Nanobody mutations against the Mor transcription activator domain-containing protein

The target is the Mor transcription activator domain-containing protein from Eikenella corrodens; the sequence shown may be one domain of it.

Target sequence: MRQIEFSEDDFRDVQHLIPEAFWAVVRVVGVSNAWDLVRHWGGTFFPVGQNRRGAGKKLHAVLVEIVGTEELAQQLETMYLAERGFYVPKCEDAFREMRDRAIRRDFDRLTGQELYPMKAYLAVRNLALDYGLTERRVWEIMKNTDIAPPKSTAQASLFAA

First parent sequence, a nanobody (both chains are numbered sequentially from 1): QVQLQESGGGLVQAGGSLRLSCKASGITSSLALMTWYRQAPGKERELVALINRGGSPRTVDSVKGRFTISRDNVQNTVYLEMNNLKPEDTAVYYCNAIGSPDLEEYWGQGTQVTVSS

Predicted complex (target, then binder):
């Protein structure tokens, strides 16, 4: 099964599917770093402490690597010290939507070629193999439209610059 | 539509206290995250404190222990209690809100805080 690569634009276009409980983290570290937290720690509780012992020092170093700077890591840790950490969501709805959008884009590309457009059934078969889905599931995805961000194309302050 | 109006700024001596208010009007039930920013002359706007819908406050390290953010859902008002003020806290303070699920962003006009030495 091929590993799906998503662009920065793909992640930007689904940030409205990030759970509301995580928005404070997104505001602090920026949406790009927040997605890195989700990819590495999704579905887990990230512990925060005084960072005086070996395990705490290692976790601090991991956080710095993910969010990019010592300052951002310390700020996030300070904000969550009283709760001794924060939950990192899986964001399954967001990743599913990115996959489905990629499938719809790839279908349009394969079947919309001017010179030798691919037949729809063949495009669906190729996409099912590429994405590790059934052909039936790919046809279902093609029937749906993107879950659009509400109303504003100027994506909210959750945008990374 | 949501509108935000800040109040409570002013001139205060170092070591003093101020309480900023940000009153939200309009369809405020959508507001998920409320944030205070500040911008000193010649500097970039910086995050100071946040509070989510459930009332969980967060503050940045530079003001921790001195500033407290709180939310009154009856009056639709967010407060920033500022204690032990220092000259480096001098800035225009801005209230910000993000609505759910639309991600619509709202800004207040800002309120000046000046801390004399």
């Amino acid at each position: 099964m091929r590993q799906i690569e998503f662009s920065e634009d793909d992640f930007r276009d689904v940030q409205h599917l990030i759970p509301e409980a995580f928005w404070a983290v997104v505001r602090v570290v920026g949406v790009s770093n927040a997605w890195d937290l989700v990819r590495h720690w999704g579905g887990t509780f990230f512990p925060v402490g005084q960072n005086r012992r070996g395990a705490g020092k290692k976790l601090h170093a991991v956080l710095v690597e993910i969010v990019g700077t010592e300052e951002l890591a310390q700020q996030l840790e300070t904000m969550y010290l009283a709760e001794r950490g924060f939950y990192v969501p899986k964001c399954e709805d967001a990743f599913r939507e990115m996959r489905d959008r990629a499938i719809r884009r790839d279908f349009d590309r394969l079947t919309g070629q001017e010179l030798y457009p691919m037949k729809a059934y063949l495009a669906v078969r190729n996409l099912a193999l590429d994405y590790g889905l059934t052909e039936r599931r790919v046809w279902e995805i093609m029937k749906n439209t993107d879950i659009a961000p509400p109303k504003s194309t100027a994506q909210a302050s959750l945008f990374a610059a | 539509q949501v509108q935000l109006q800040e109040s409570g700024g002013g001139l205060v001596q170092a070591g003093g206290s101020l309480r900023l208010s940000c009153k939200a009007s309009g369809i405020t039930s959508s507001l998920a995250l409320m944030t205070w920013y500040r911008q000193a002359p010649g500097k970039e706007r910086e995050l100071v404190a946040l509070i989510n819908r459930g009332g969980s406050p967060r503050t940045v390290d530079s003001v921790k222990g001195r500033f407290t953010i709180s939310r009154d859902n009856v009056q639709n008002t967010v407060y920033l209690e500022m204690n032990n003020l220092k000259p480096e806290d001098t800035a225009v303070y801005y209230c910000n809100a993000i609505g759910s699920p639309d991600l619509e962003e709202y800004w207040g006009q800002g309120t000046q805080v000046t801390v004399s030495s």

Every structure and every binding outcome below is computed by a structure prediction model; none has been measured in an assay.

Trial 1. Q: Leu33, in CDR1 of the binder, packs against the target's Trp23, Ala24 and Arg27. The mutation is Leu33Ile, one greasy side chain for another of the same size. How does it compare with the parent sequence, the best design so far?
A: Predicted affinity is lower, so the parent sequence stays. Ile33 is not placed with confidence, and no new contacts can be read. Since size and greasiness barely change, the likely issue is the shape of the side chain, which branches closer to the backbone in isoleucine.

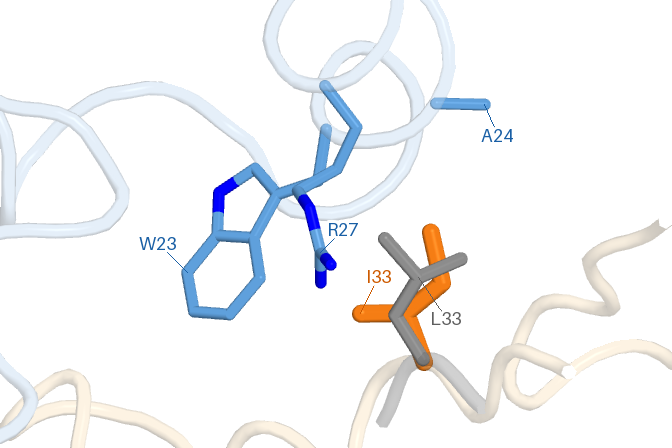
Close-up of Leu33Ile, with the old side chain in gray, the new one in orange and the target's Trp23, Ala24 and Arg27 in blue. Here and below, any dashes link polar atoms that lie close in one sampled model; a bond that most other predictions lack is treated as absent in the text.

Trial 2. Q: Arg58, in CDR2, forms a salt bridge with the target's Glu83, hydrogen-bonds to the backbone of Met79, and packs on Met79 and Tyr80. What happens with Arg58Phe, which gives up the charge for an aromatic ring?
A: Computed binding goes up by a large margin, and Phe58 joins the parent sequence. The ring packs on the target's Val28, Gln75 and Met79. Nearby, the binder's Thr35 gains a hydrogen bond to Arg27, Leu50 reaches Val28 and Ser56 packs on Met79, while Lys64 loses its hydrogen bond to the backbone of Thr78. A greasy ring probably suits Val28 and Met79 better than a charged chain does.

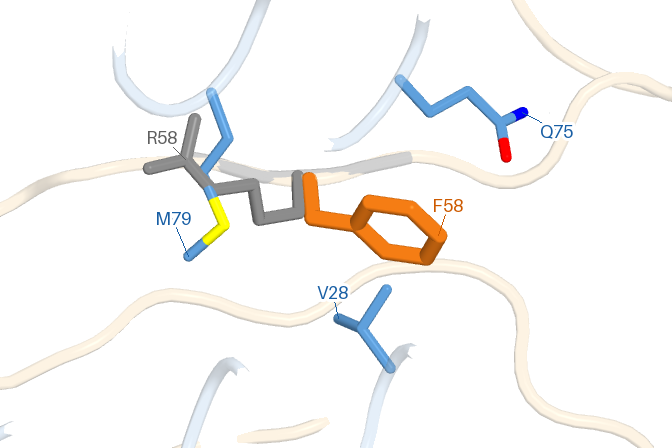
Close-up of Arg58Phe, the old binder laid onto the new pose, with the target's Val28, Gln75 and Met79.

Trial 3. Q: Two mutations come together, Thr59Gln + Ser100Val. Thr59, in CDR2, only grazes the target's Gln75. Ser100, in CDR3, hydrogen-bonds to Glu20 and packs on Glu20 and Trp23. Does the pair help?
A: No; predicted affinity is far lower, and the parent sequence is unchanged. Gln59 makes no steady contact with the target. Val100 still packs on Glu20 and Trp23, but its side chain cannot hydrogen-bond, which may contribute to the loss. The trial does not separate the two mutations.

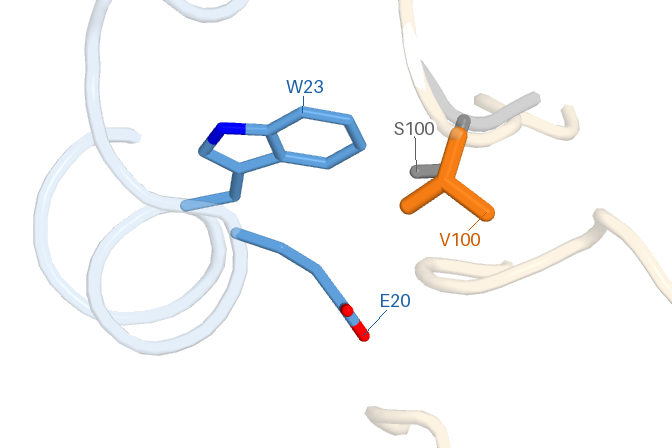
Close-up of Ser100Val with the target's Glu20 and Trp23.

Trial 4. Q: Arg53, in CDR2, forms a salt bridge with the target's Glu20. What does Arg53Trp do?
A: Computed binding drops sharply, and Arg53 is kept. The model does not settle on a position for Trp53. Tryptophan has no positive charge to offer Glu20 and puts a bulky ring there instead; either could be at fault.

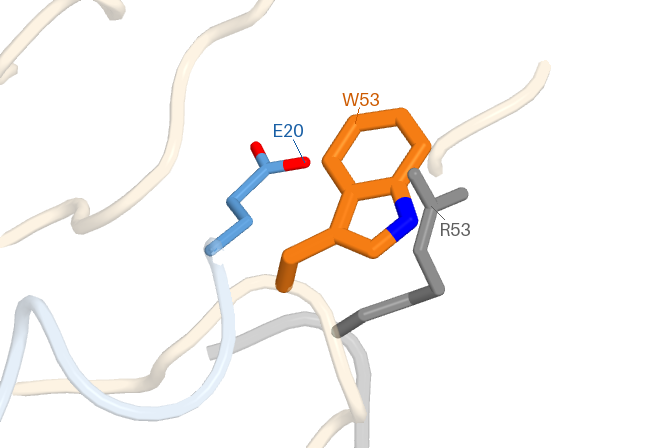
Close-up of Arg53Trp with the target's Glu20.

Trial 5. Q: Arg53His + Ser100Ala + Leu103Pro changes three contact residues at once. Arg53 pairs with the target's Glu20, Ser100 hydrogen-bonds to Glu20 and packs on it and Trp23, and Leu103, in CDR3, packs on Gln15, His16, Trp23 and Leu158. Can the interface absorb this?
A: Apparently not: predicted affinity falls a long way, and the parent sequence stands. None of the three new residues is confidently placed. Alanine cannot keep the side-chain hydrogen bond, and proline is a smaller greasy group than leucine, but the share of each mutation is unknown.

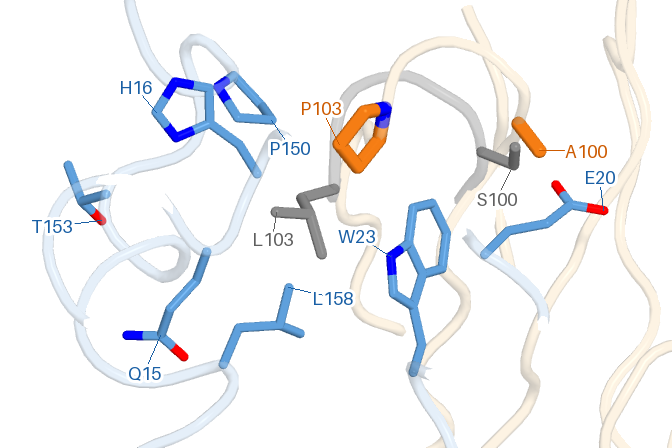
Close-up of Leu103Pro and Ser100Ala with the target's Gln15, His16, Glu20, Trp23, Pro150, Thr153 and Leu158.

Trial 6. Q: Ser100 is now changed alone, by Ser100His. The serine hydrogen-bonds to the target's Glu20 and packs on Glu20 and Trp23. Is a larger polar ring an advantage?
A: Predicted affinity is lower, though not drastically, and Ser100 remains. His100 packs on the same two target residues without the hydrogen bond. The extra bulk may also fit poorly in a spot filled by a small side chain.

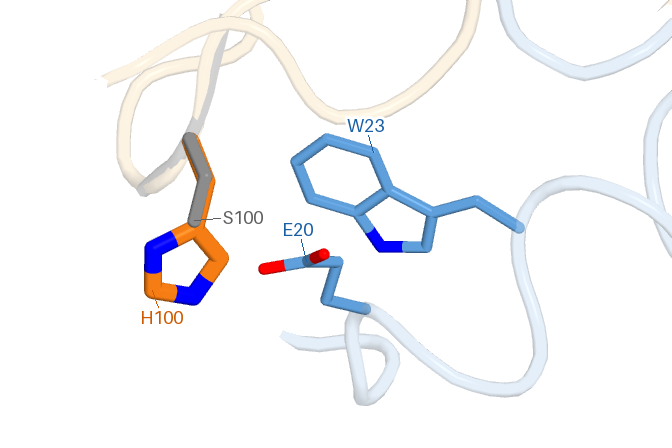
Close-up of Ser100His with the target's Glu20 and Trp23.

Trial 7. Q: Leu33Gln + Pro101Gly affects CDR1 and CDR3. Leu33 packs on the target's Trp23, Ala24 and Arg27; Pro101 makes only slight contact with His16 and Trp23. What is the result?
A: Computed binding goes down severely, and neither mutation is carried forward. Both new residues lack a reliable position. A polar glutamine is probably a poor match for the greasy surface of Trp23 and Ala24, though the effect of Pro101Gly cannot be told apart.

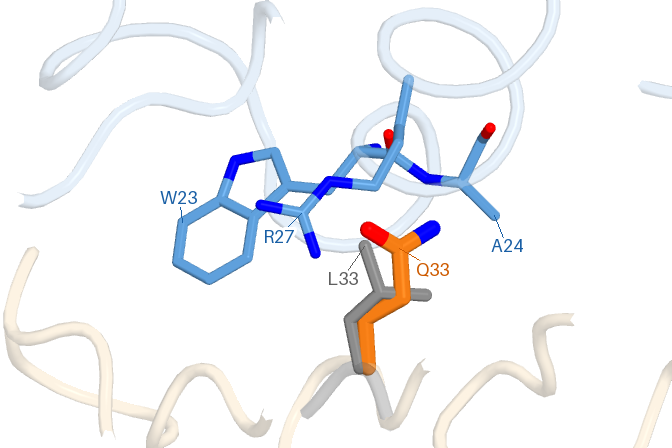
Close-up of Leu33Gln, the variant laid onto the earlier design's pose, with the target's Trp23, Ala24 and Arg27.

Trial 8. Q: Three neighbours in CDR3 change in Ile98Gly + Gly99Asn + Ser100Asp. Ile98 packs on the target's Trp23 and Arg27, Gly99 lightly touches Trp23, and Ser100 hydrogen-bonds to Glu20 while packing on it and Trp23. Does the loop tolerate this?
A: Predicted affinity is far lower, so the parent sequence keeps its loop. The model gives no dependable placement for any of the three. Glycine removes the greasy side chain that met Trp23, and Asp100 would bring a negative charge near the negative Glu20; both are plausible causes, and neither is isolated.

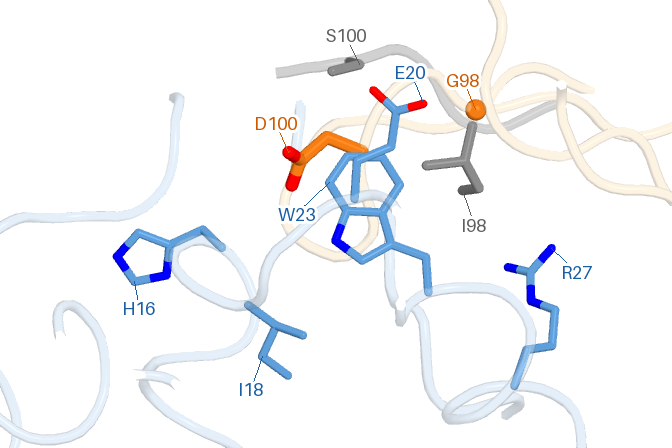
Close-up of Ser100Asp and Ile98Gly, the variant laid onto the earlier design's pose, with the target's His16, Ile18, Glu20, Trp23 and Arg27.

Trial 9. Q: Thr59, in CDR2, has only a marginal contact with the target's Gln75. Can Thr59Arg, with its longer, charged side chain, make more of the position?
A: Computed binding goes down, and Thr59 stays. Arg59 touches Gln75 as lightly as threonine did. Elsewhere the binder's Tyr37 gains a hydrogen bond to the target's Arg27, yet the design still fares worse. The contacts do not explain why.

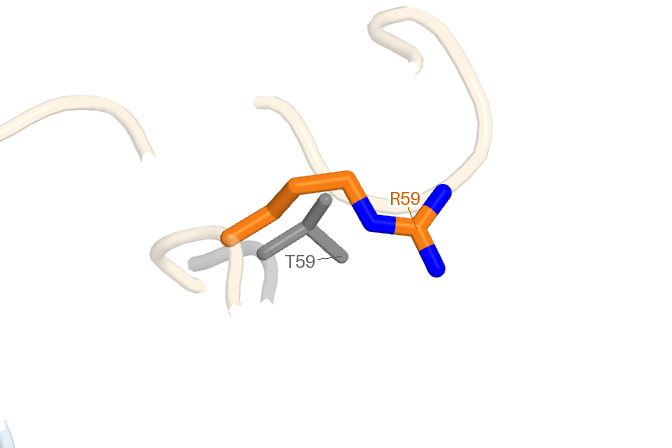
Close-up of Thr59Arg, where no target residue is close enough to be drawn.

Trial 10. Q: Leu103, in CDR3, packs on the target's Gln15, His16, Trp23 and Leu158. What is lost or gained with Leu103Gly, which removes the side chain altogether?
A: Predicted affinity is lower, and the leucine is retained. Gly103 has just a faint contact with Trp23. The binder's Leu47 and Glu105 also lose their packing on Arg27 and Ala156, while its Trp107 newly packs on Phe159. The simplest reading is that leucine's greasy bulk fills a space glycine leaves empty.

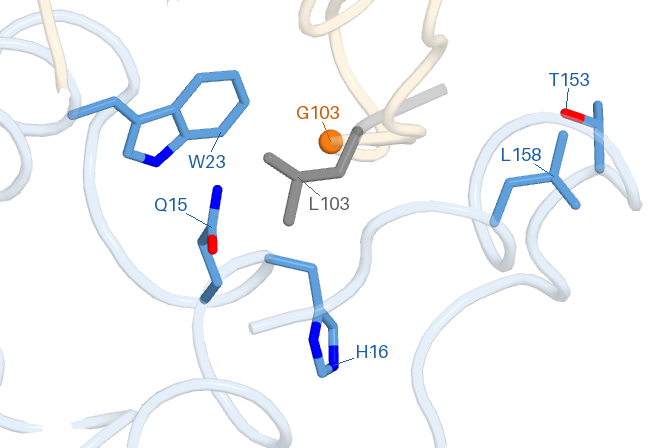
Close-up of Leu103Gly with the target's Gln15, His16, Trp23, Thr153 and Leu158.

Trial 11. Q: Thr35Asn + Glu105Ile alters two residues that meet the target's Arg27. Thr35, in CDR1, hydrogen-bonds to it; Glu105, in CDR3, forms a salt bridge with it and packs on Ala156. How does the pair fare?
A: Much worse than the parent sequence in computed binding, so neither is adopted. Asn35 and Ile105 have no trustworthy position. Isoleucine cannot offer Arg27 a negative charge, a likely handicap, but the contribution of Thr35Asn is unresolved.

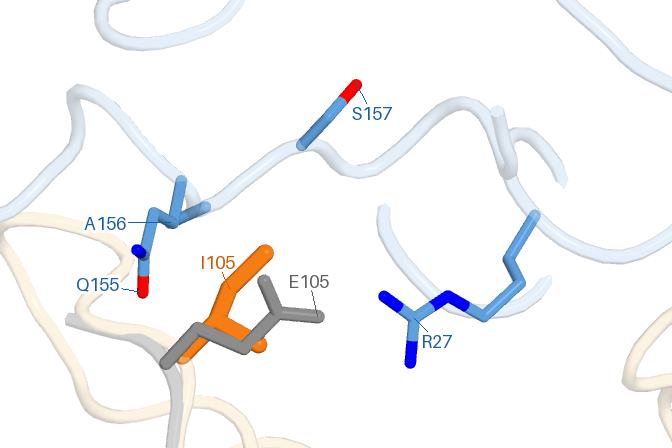
Close-up of Glu105Ile, the variant laid onto the earlier design's pose, with the target's Arg27, Gln155, Ala156 and Ser157.

Trial 12. Q: Ser56Ile + Pro57Leu sits in CDR2, beside Phe58. Ser56 packs on the target's Met79 and hydrogen-bonds to Glu83; Pro57 brushes Met79. Do two greasy side chains serve better here?
A: Predicted affinity is higher, and both mutations enter the parent sequence. Ile56 packs on Met79, Tyr80 and Glu83, whereas Leu57 touches Met79 no more than proline did. Tyr37 of the binder gains a hydrogen bond to Arg27, and Leu50 loses its contact with Val28. The wider greasy contact of Ile56 may explain the gain, but the two were not tested apart.

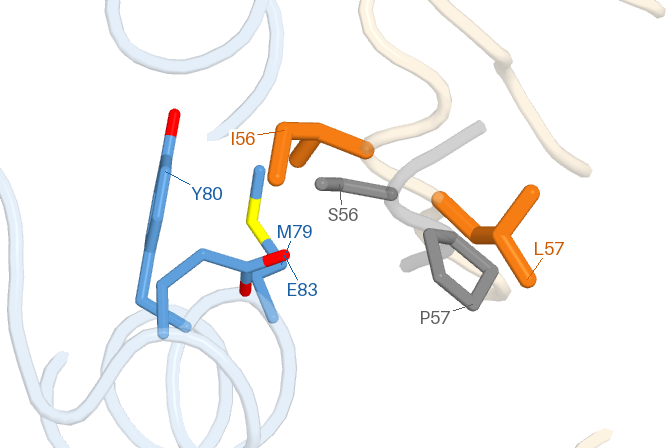
Close-up of Ser56Ile and Pro57Leu with the target's Met79, Tyr80 and Glu83.

Trial 13. Q: Ala32Pro + Arg53Ser pairs a CDR1 mutation with a CDR2 one. Ala32 packs on the target's Glu20 and Trp23, and Arg53 forms the salt bridge with Glu20. What does giving up that charge cost here?
A: Almost nothing overall: computed binding is about the same, and the parent sequence is left as it was. Pro32 packs on the same two residues, while Ser53 has no steady contact. The binder's Glu104 now packs on Pro150, and Ser100 no longer packs on Trp23. Either the salt bridge matters little, or Pro32 offsets its loss.

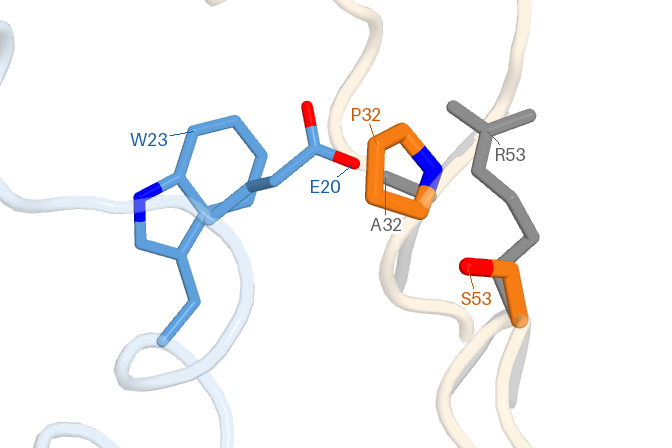
Close-up of Ala32Pro and Arg53Ser with the target's Glu20 and Trp23.

Trial 14. Q: Asn96Lys + Gly99Lys adds two positive charges to CDR3. Asn96 hydrogen-bonds to the target's Arg27, and Gly99 lightly meets Trp23. Is the added charge welcome?
A: Predicted affinity is far lower, and both original residues stay. Neither lysine is placed with any certainty. Lys96 would put a positive charge near the positive Arg27, a probable source of repulsion, although Gly99Lys may be equally to blame.

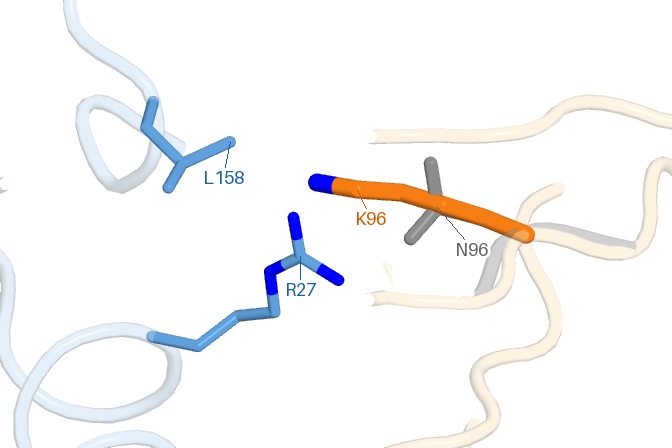
Close-up of Asn96Lys, the variant laid onto the earlier design's pose, with the target's Arg27 and Leu158.

Trial 15. Q: Leu33Gln + Ser100Val makes one greasy residue polar and one polar residue greasy. Leu33 packs on the target's Trp23, Ala24 and Arg27; Ser100 hydrogen-bonds to Glu20 and packs on Trp23. Does the exchange balance out?
A: It does not. Computed binding goes down by a wide margin, and the parent sequence holds. The positions of Gln33 and Val100 are both uncertain. The likeliest problem is a polar group set against the greasy face of Trp23 and Ala24, but the pair cannot be split.

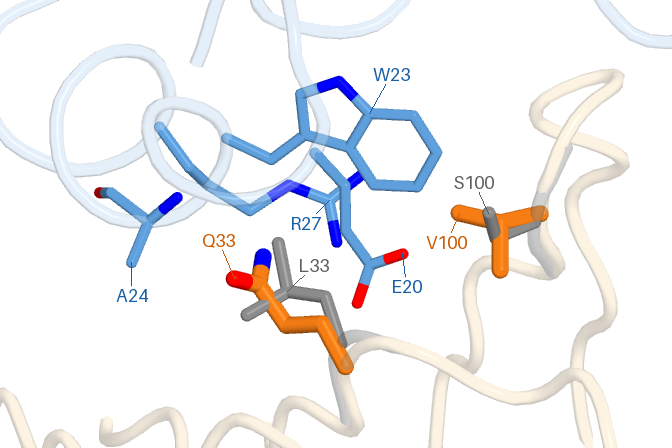
Close-up of Leu33Gln and Ser100Val, the variant laid onto the earlier design's pose, with the target's Glu20, Trp23, Ala24 and Arg27.

Trial 16. Q: Leu33Ile + Ile98Trp + Glu105Asp keeps the general character of each side chain. Leu33 packs on the target's Trp23, Ala24 and Arg27, Ile98 on Trp23, Arg27 and Leu158, and Glu105 forms a salt bridge with Arg27. Is similar character enough?
A: Predicted affinity is much lower, and all three are dropped. No new residue has a confident position. Tryptophan is far larger than isoleucine and aspartate is shorter than glutamate, so a mismatch in size is a reasonable guess; no single mutation can be blamed.

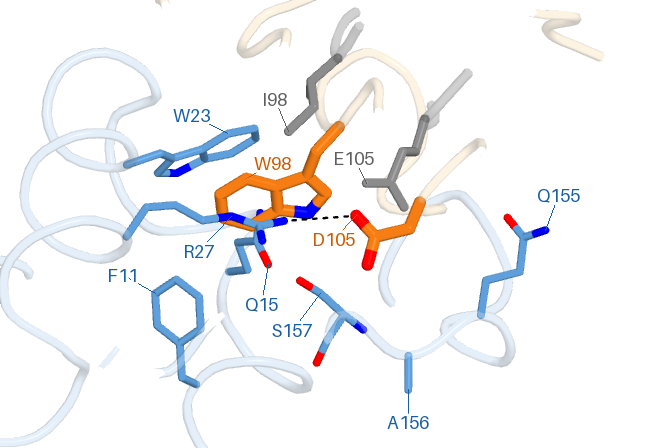
Close-up of Ile98Trp and Glu105Asp with the target's Phe11, Gln15, Trp23, Arg27, Gln155, Ala156 and Ser157.

Trial 17. Q: Ala32Gly + Ser100Thr + Asp102Trp spans CDR1 and CDR3. Ala32 packs on the target's Glu20 and Trp23, Ser100 hydrogen-bonds to Glu20 and packs on Trp23, and Asp102 hardly reaches Pro150. What does the trio do?
A: Computed binding goes up, and all three mutations are carried forward. Trp102 packs on His16, Ile147, Ala148, Pro149 and Pro150, and its backbone hydrogen-bonds to Gln155. Gly32 retains only slight contact, and Thr100 packs on Trp23 without the bond to Glu20. The backbone of Leu103 gains a hydrogen bond with that of Ala156, but Tyr37 and Glu105 lose their polar links to Arg27, and Ile98 its packing there. The large aromatic surface of Trp102 is the probable main gain, though it was not tested alone.

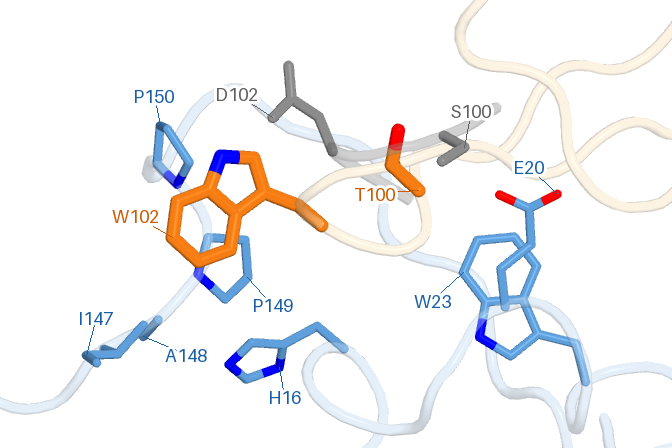
Close-up of Asp102Trp and Ser100Thr with the target's His16, Glu20, Trp23, Ile147, Ala148, Pro149 and Pro150.

The parent sequence after this last trial is the overall best, with predicted affinity far higher than that of the first. It carries Ala32Gly + Ser56Ile + Pro57Leu + Arg58Phe + Ser100Thr + Asp102Trp.

Final sequence: QVQLQESGGGLVQAGGSLRLSCKASGITSSLGLMTWYRQAPGKERELVALINRGGILFTVDSVKGRFTISRDNVQNTVYLEMNNLKPEDTAVYYCNAIGTPWLEEYWGQGTQVTVSS

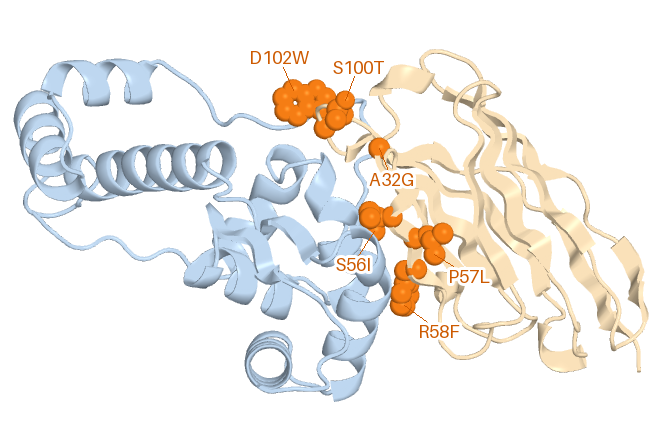
The whole final complex, with the target in pale blue, the binder in pale orange and the side chains that differ from the start as orange spheres.

What does this target want from a binder? The predictions favor greasy side chains over much of the surface. The clearest case is position 58, where phenylalanine, tested alone, far outdoes arginine against Val28, Gln75 and Met79. Isoleucine at 56 extends that patch, though it was tried only together with Leu57. Leucine is favored at 33 and 103: isoleucine at 33 and glycine at 103 each lower the prediction on their own. Isoleucine at 98 is also worth keeping, although its replacements were tested only in groups.

At 102, a large aromatic residue appears to suit the loop from Ile147 to Pro150, with the caution that two other mutations came with it. Position 100 seems to prefer a small polar side chain. Histidine alone is worse there, yet threonine sits in the best design without the hydrogen bond to Glu20, so that bond is not essential.

Around Arg27, the predictions favor keeping Thr35, Asn96 and Glu105, and avoiding added positive charge; the evidence comes from combined mutations, and the best design does without Glu105's salt bridge. At 53, tryptophan is to be avoided, while arginine's link to Glu20 may be dispensable, since serine alongside Pro32 breaks even. Arginine at 59 is best avoided too, for reasons the contacts do not show.